# Reading mutations in a nanobody interface

The target is the bacterial Protein NO VEIN C-terminal domain-containing protein, possibly just one domain of it.

Target sequence: MPDVYLCMDGVPVWVELKIVKNGKVNPSKSQIAWHSSHSRCNGVSFFLAHDPATGGVYLFDGASAIDLLGSKMCDLRPAIRWSGDLRSAPAALRDLSKELWFGAH

Starting nanobody, numbered sequentially along the chain: QVQLQESGGGLVQPGGSLRLSCAASGSISNFYLMGWYRQTPGNQRELVATILNEYNTRYADSLKGRFTISRENAENTVYLQMNSLKPEDTAIYYCKYVQIGEDLRLKSYWGQGTQVTVSS

Backbone model:
């Protein structure tokens, strides 16, 4: 079960919180399985990763967790990247979640 | 900006198959969602399927099992494989492209549509 549950304008959103370590975000096997299963049910979930070395914050869709494993941040393509200023994060997360949710439901 | 070109529509007999294509060009984002919607005269557009990546696809419940969406990253192209087609699948099929702009707001683009006709 992911770390955080959010209800964003009626959309159930699950978020896994990660810290970038040695340039990588390595989800556990159970996290990969949970997010994959959730996506098959048209659920909305994300990984939100913070890199304390740079202050960068990165958002990834939850179903892509398998691609995060073993990959360096520089080789990944996050949905959103923030360079320290997170004031836009709630609105961006809400808008993306609604697009993913209402497209399927 | 983003331009979308749909292709692959046409006339097919009931029980047949078609494969629709939608190629995105222009200022393509590293992160975008594409999908297919369809519309019959006098009705609103309805979802068929969306794809974010190979792991994240979504389908209208009534169409699961018959339609499959897929994506070819090299050419920013999505496909809709439609099997076991029925006359009620007759519609104009529209491609939709959604990206997060530099202002972190969503921007949506629609194709012009491609006609699919299922009849004897």
């Amino acid at each position: 079960m992911p770390d955080v549950y959010l209800c964003m304008d009626g959309v159930p959103v699950w978020v896994e919180l990660k810290i970038v370590k040695n340039g990588k975000v390595n989800p556990s096997k159970s996290q990969i399985a949970w997010h994959s299963s959730h996506s098959r049910c048209n659920g909305v979930s994300f990984f939100l990763a913070h890199d304390p070395a740079t202050g960068g914050v990165y958002l990834f869709d939850g179903a892509s967790a398998i691609d995060l494993l073993g990959s360096k941040m520089c080789d990944l393509r996050p949905a959103i990247r923030w360079s320290g200023d997170l004031r836009s994060a709630p609105a961006a997360l809400r808008d993306l979640s609604k697009e993913l949710w209402f497209g399927a439901h | 900006q983003v331009q979308l070109q749909e292709s692959g529509g046409g006339l097919v007999q009931p029980g047949g198959s078609l494969r629709l294509s939608c190629a995105a060009s222009g200022s393509i984002s590293n992160f975008y969602l594409m999908g297919w919607y369809r519309q019959t005269p006098g009705n609103q557009r309805e979802l068929v399927a969306t794809i974010l990546n190979e792991y994240n696809t979504r389908y209208a419940d009534s169409l699961k099992g018959r339609f499959t969406i897929s994506r070819e990253n090299a050419e920013n192209t999505v496909y809709l494989q439609m099997n076991s087609l029925k006359p009620e699948d007759t519609a104009i099929y529209y491609c939709k492209y959604v990206q997060i702009g530099e202002d972190l707001r969503l921007k949506s683009y629609w194709g012009q549509g491609t006609q699919v006709t299922v009849s004897s």

Every structure and binding outcome here comes from computation, not from measurement.

## Round 1

The starting nanobody is the incumbent, the best design so far. What does L52I+L104G do to it?

Prediction: Predicted affinity decreases sharply. In CDR3, L104 lies against target I80 and W82, whereas glycine, lacking a side chain, only grazes target S88 and A92. In CDR2, I52 adds packing on target A79 and L100, but the pose shifts and binder N53 loses its hydrogen bonds to target D61 and S64. Either mutation could be responsible.

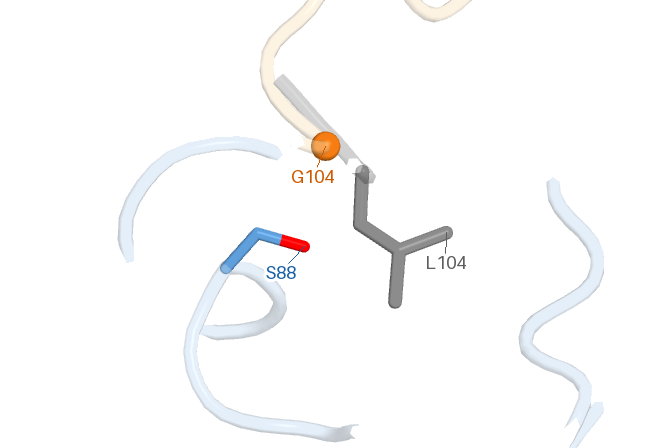
L104G near target S88, with the old binder laid onto the new pose; old side chains are gray, new ones orange and target residues blue. These views use one predicted model apiece and draw its polar contacts as dashes; a bond that most other predictions lack is treated as absent in the text.

## Round 2

How does N53H+R58A+L104R fare?

Prediction: It comes out far behind in the prediction, with no reliable placement on the target. Alanine cannot reproduce R58's hydrogen bond to the target G43 backbone or its packing on target N42, L100 and A104. Histidine may fit N53's hydrogen bonds poorly, and R104 brings charge to a hydrophobic contact.

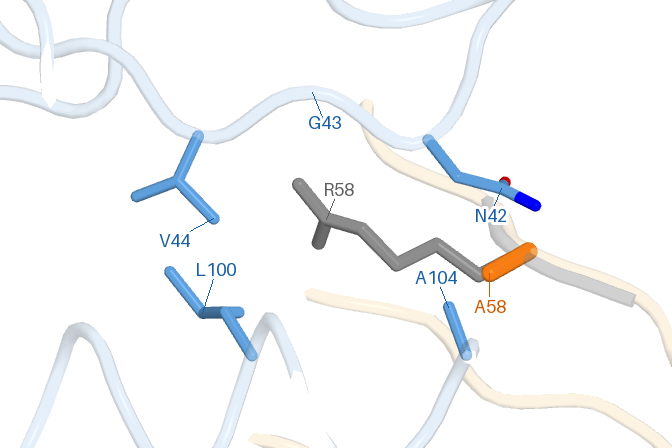
R58A laid onto the earlier pose, near target N42, G43, L100 and A104.

## Round 3

What follows from L52I+K107R?

Prediction: The pair is expected to hurt badly. Neither K107 nor R107 holds a target contact, so suspicion falls on position 52. Leucine rests on target D61, but isoleucine hardly reaches it. Binder N53 loses its bond to that aspartate, and L33 leaves target E99 and L100. Branching closer to the backbone may disturb the local fit.

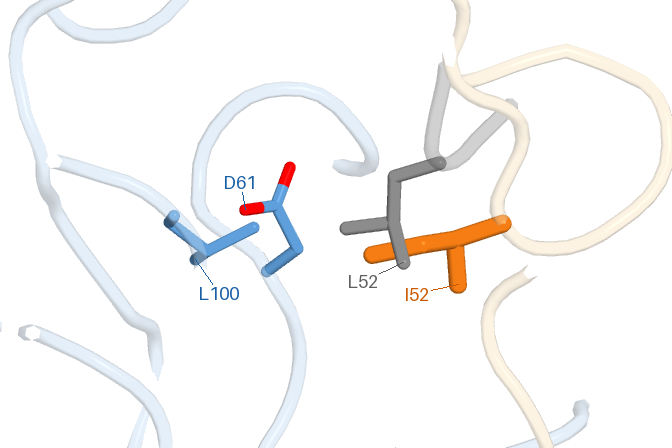
L52I beside target D61 and L100.

## Round 4

What happens with L104F+L106F in CDR3?

Prediction: Predicted affinity drops steeply. F104 keeps target I80 and W82 and adds S88. At 106, the ring trades leucine's contact with target E99 for A92 and L96, keeping D95. Binder E54 also approaches the like-charged target D67. These changes may cost something, but do not clearly explain so large a loss.

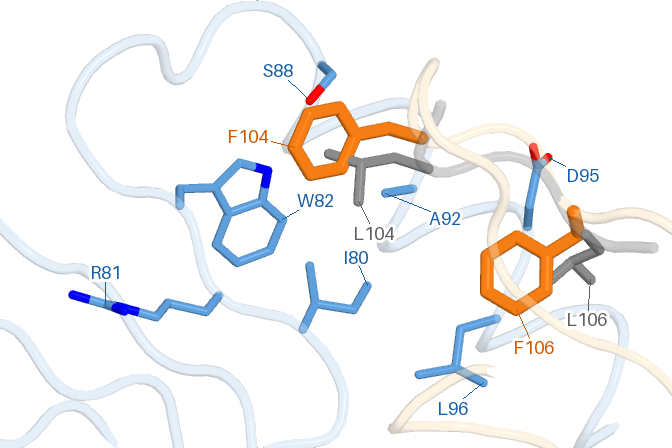
L104F+L106F among target I80, W82, S88, A92, D95 and L96.

## Round 5

How does N30I+F31I+Y55M compare with the incumbent?

Prediction: It falls far behind, and its modelled binding position is uncertain. CDR1 gives up N30's hydrogen bond to target R77 and F31's ring against target A79. In CDR2, Y55 covers target A63, S64, I66 and D67 and hydrogen-bonds to D67, a dual role methionine is poorly equipped for.

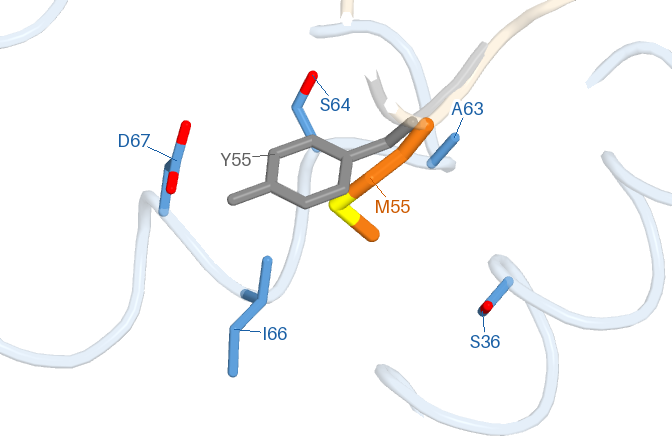
Y55M laid onto the earlier pose, near target A63, S64, I66 and D67.

## Round 6

What is the effect of L52P+K96I+L106G?

Prediction: Predicted affinity decreases greatly, and no dependable complex emerges. Isoleucine cannot replace K96's salt bridge to target E99, and glycine removes the side chain that L106 lays on target D95 and E99. Both thus plausibly weaken the hold on one helix, while proline may distort CDR2.

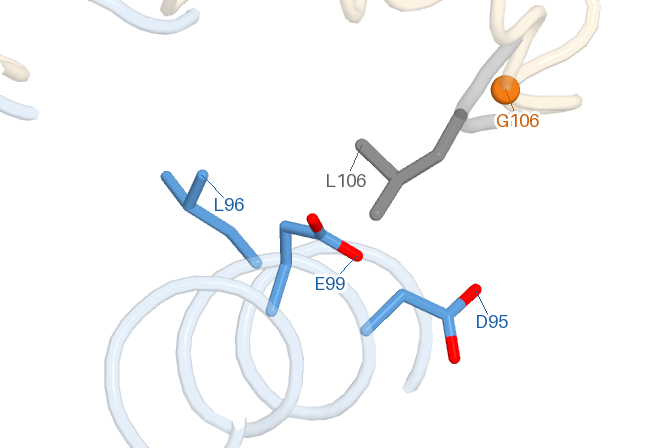
L106G laid onto the earlier pose, near target D95, L96 and E99.

## Round 7

Where does Y55E+L106T leave the design?

Prediction: Far behind in the prediction, without a trustworthy pose. Glutamate would put negative charge where tyrosine hydrogen-bonds to target D67, inviting repulsion. Threonine offers less nonpolar surface than L106 to the target helix carrying D95 and E99.

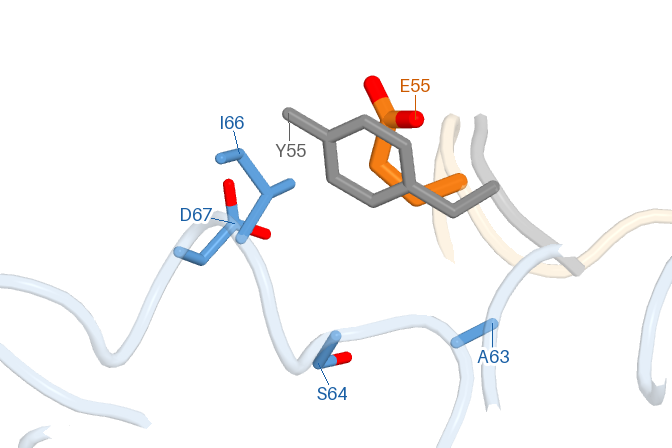
Y55E with target A63, S64, I66 and D67.

## Round 8

What does L33V+N56L do?

Prediction: It is expected to hurt greatly, and the nanobody's placement becomes doubtful. Valine may be too short to match L33's packing on target E99 and L100. Leucine at 56 cannot make asparagine's side-chain hydrogen bond to target D61.

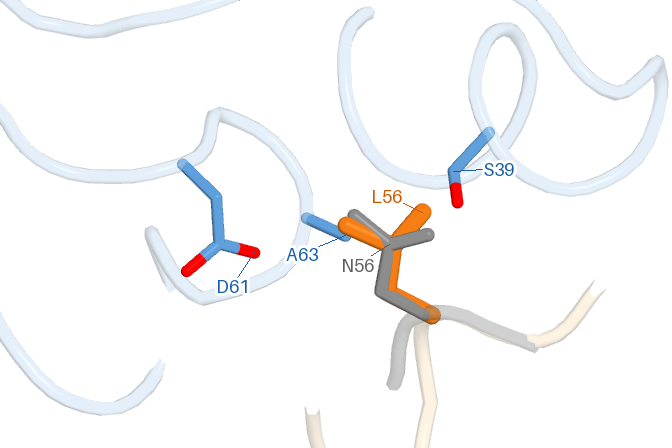
N56L laid onto the earlier pose, near target S39, D61 and A63.

## Round 9

How does N56D+V98A fare?

Prediction: Predicted affinity increases, and this becomes the incumbent. Position 56 leaves target D61 and A63 to hydrogen-bond with target S39, whose hydroxyl suits a carboxylate. A98 still touches target E99. Elsewhere, F31 gains target D61, L104 gains target S88, and the L106 backbone bonds to target D95. A small repositioning may be the benefit, though neither mutation is tested alone.

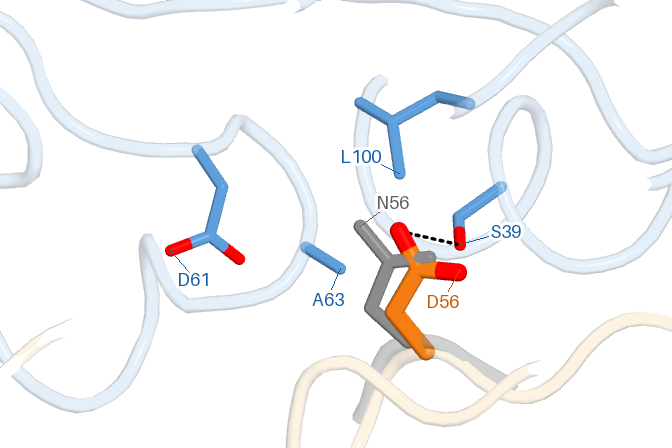
N56D among target S39, D61, A63 and L100.

## Round 10

On this incumbent, what comes of F31L+Y59I+R105Q?

Prediction: The combination is expected to hurt. F31 spans target D61, A79 and L96, but the smaller leucine keeps only A79. Neutral Q105 loses arginine's salt bridge to target D95 and its packing on target A91. These losses apparently outweigh a new bond from the I59 backbone to target N42.

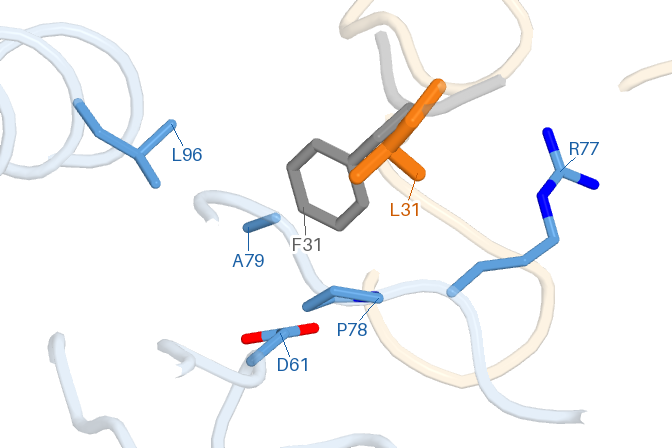
F31L near target D61, A79 and L96.

## Round 11

What about L52R+N53I+I100M?

Prediction: Predicted affinity falls a long way. R52 gains a salt bridge to target D61 and a hydrogen bond to target S39, and M100 keeps target I80. However, I53 cannot form asparagine's bonds to target D61 and S64, and Y55 lifts off target A63 and S64. The new salt bridge seemingly cannot offset a disrupted CDR2.

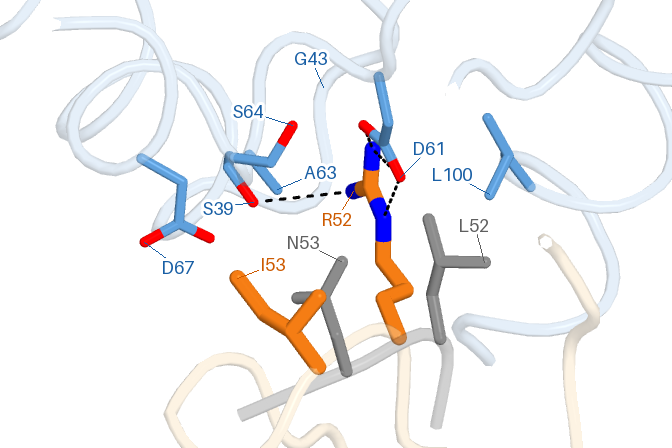
L52R+N53I near target S39, D61, A63 and S64.

## Round 12

How does L104F+L106F behave on the present incumbent?

Prediction: Again it finishes far behind in the prediction, now with no credible docking arrangement. The leucines it replaces contact target S88 (from 104) and target D95 and E99 (from 106). Paired rigid rings may be hard to accommodate here, although the result does not single out either one.

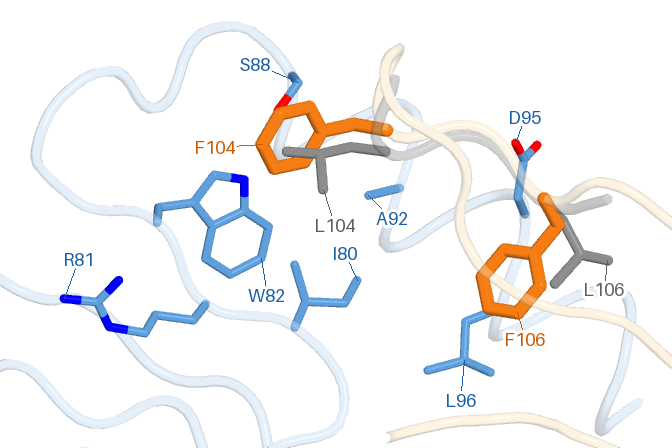
L104F+L106F near target I80, W82, S88, D95 and L96.

## Round 13

What results from I100W+L104H+R105N?

Prediction: A large decrease in predicted affinity, with the binding geometry unresolved. Tryptophan may crowd the spot where binder I100 meets target I80. Histidine makes position 104 more polar, and N105 cannot retain the salt bridge to target D95.

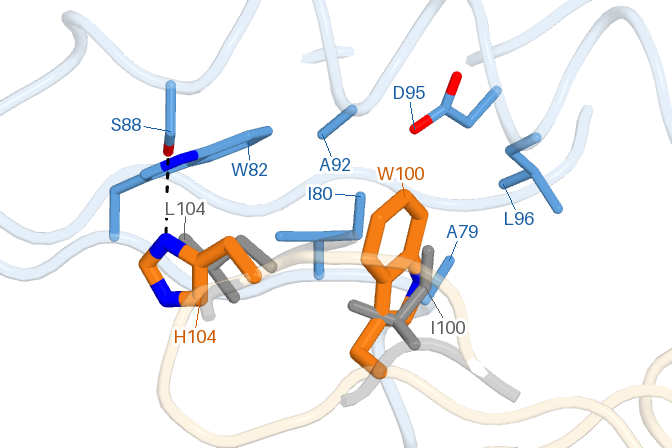
I100W+L104H near target I80, W82, S88 and D95.

## Round 14

How does N30W+F31L in CDR1 compare?

Prediction: It is expected to hurt considerably. N30 only brushes target R77, while tryptophan spreads over target P78, I80 and R81. Yet L31 again loses target D61 and L96, D56 loses its bond to target S39, and A98 leaves target E99. The added bulk may pull the nanobody away from more useful contacts.

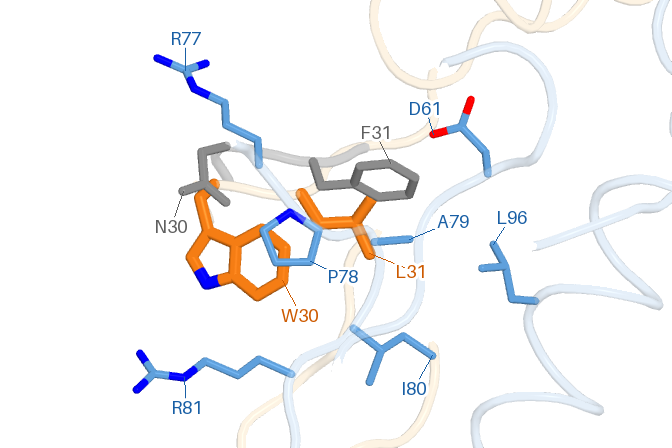
N30W+F31L near target D61, P78, A79, I80, R81 and L96.

## Round 15

What does T57D+Y59F in CDR2 change?

Prediction: Predicted affinity is essentially unchanged, so the incumbent stays. Before and after, both positions merely skim target N42, and 59 also skims target A104. At this fringe, adding a charge and removing a hydroxyl seem to matter little.

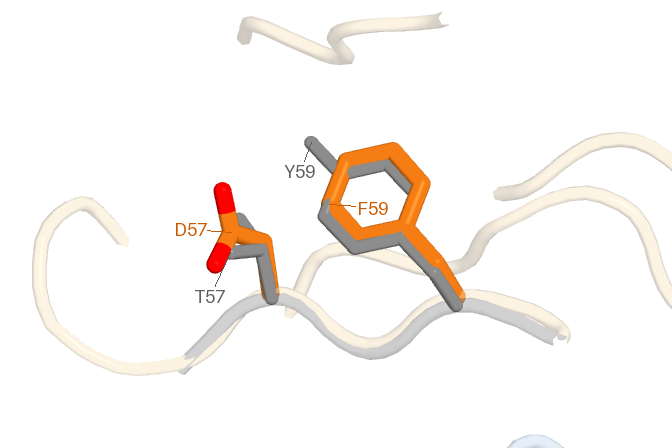
T57D+Y59F, with no target residue close enough to be drawn.

## Round 16

What is the effect of N30S+A98V+L104Y?

Prediction: It comes out ahead in the prediction and takes over as incumbent. Where L104 touches target S88, tyrosine also covers target I80 and W82 and hydrogen-bonds to the target R81 backbone. S30 remains marginal, and the restored V98 still meets target E99. Tyrosine is the likeliest contributor, though not isolated. The gain comes despite F31 leaving target D61, and N53 and D56 losing their bonds to target S64 and S39, respectively.

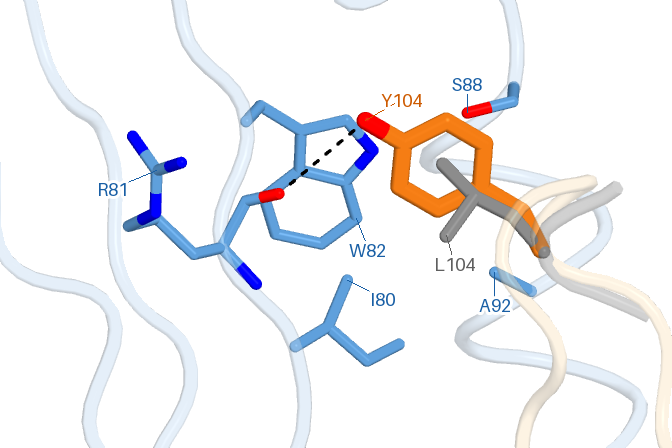
L104Y with target I80, R81, W82 and S88.

## Round 17

How does K96R+Y104L fare against this incumbent?

Prediction: Predicted affinity decreases markedly. R96 preserves the salt bridge to target E99, but L104 retains only target I80, losing W82, S88 and the R81 backbone bond. Binder E54 also nears target D67. This supports a role for tyrosine, though the larger arginine may share the blame.

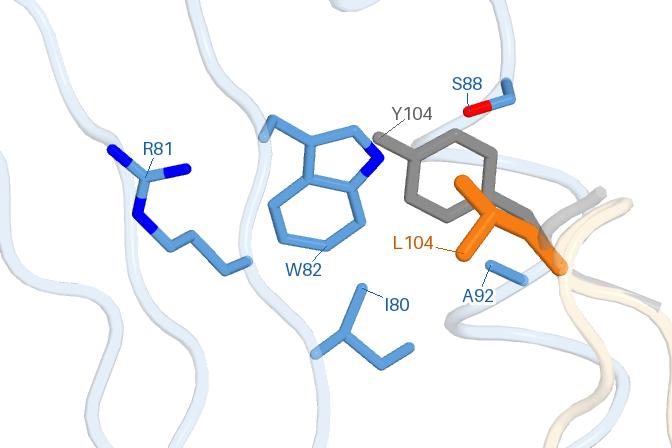
Y104L near target I80, R81, W82 and S88.

## Round 18

What happens with R58Y+K96A?

Prediction: The pair is expected to hurt severely and yields no convincing pose. R58 hydrogen-bonds to the backbone of target N42, G43 and L100, a network tyrosine is unlikely to reproduce. Alanine also removes K96's salt bridge to target E99.

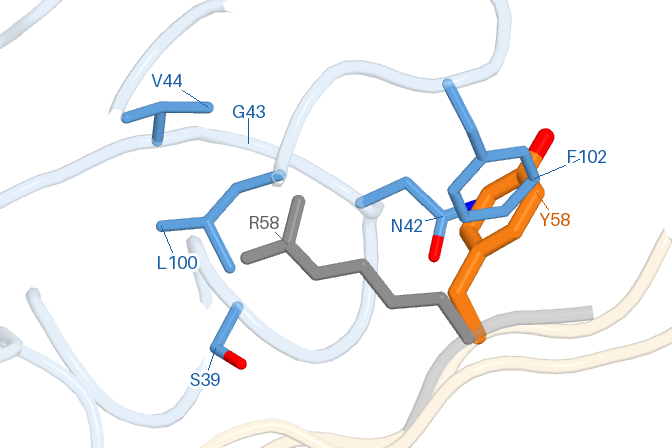
R58Y laid onto the earlier pose, near target N42, G43 and L100.

## What the predictions favor

The best design is that of round 16, carrying N30S+N56D+L104Y, with position 98 back to valine. It has a confidently modelled interface and comes out far ahead of the start in the prediction.

Final sequence: QVQLQESGGGLVQPGGSLRLSCAASGSISSFYLMGWYRQTPGNQRELVATILNEYDTRYADSLKGRFTISRENAENTVYLQMNSLKPEDTAIYYCKYVQIGEDYRLKSYWGQGTQVTVSS

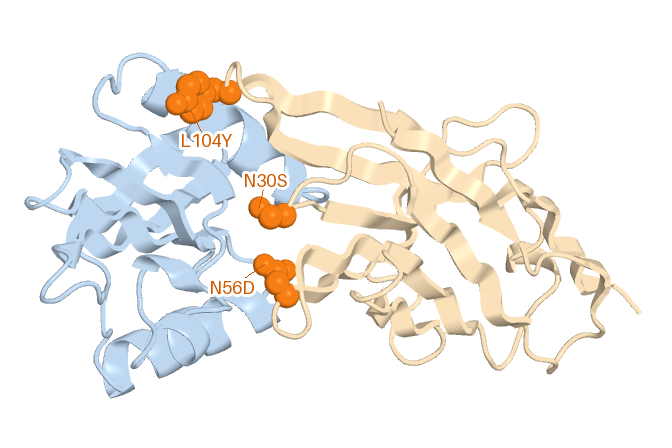
The final complex, with the target pale blue, the binder pale orange and side chains that differ from the start as orange spheres.

Since the mutations come in groups, individual preferences are inferences. The predictions favor a ring with a hydrogen-bonding tip at binder 104, as tyrosine provides against the target strand I80–W82, with I100 alongside. On the target helix carrying D95, E99 and L100, they favor aliphatic packing from binder L33, V98 and L106, plus K96's positive charge opposite E99.

In CDR2, they favor L52 and the hydrogen-bonding N53 at target D61, Y55 across target A63–D67, and R58 donating hydrogen bonds to the target backbone. In CDR1, F31's ring suits target P78 and A79. Binder D56 is less certain, as it ends near the like-charged target D61. Positions 57 and 59 appear more tolerant.

The predictions argue against paired phenylalanines at 104 and 106, isoleucine at 52, shrinking F31, and placing acidic residues near target D67. Above all, avoid trading the polar contacts of binder N53, Y55, R58 and K96 for extra hydrophobic surface.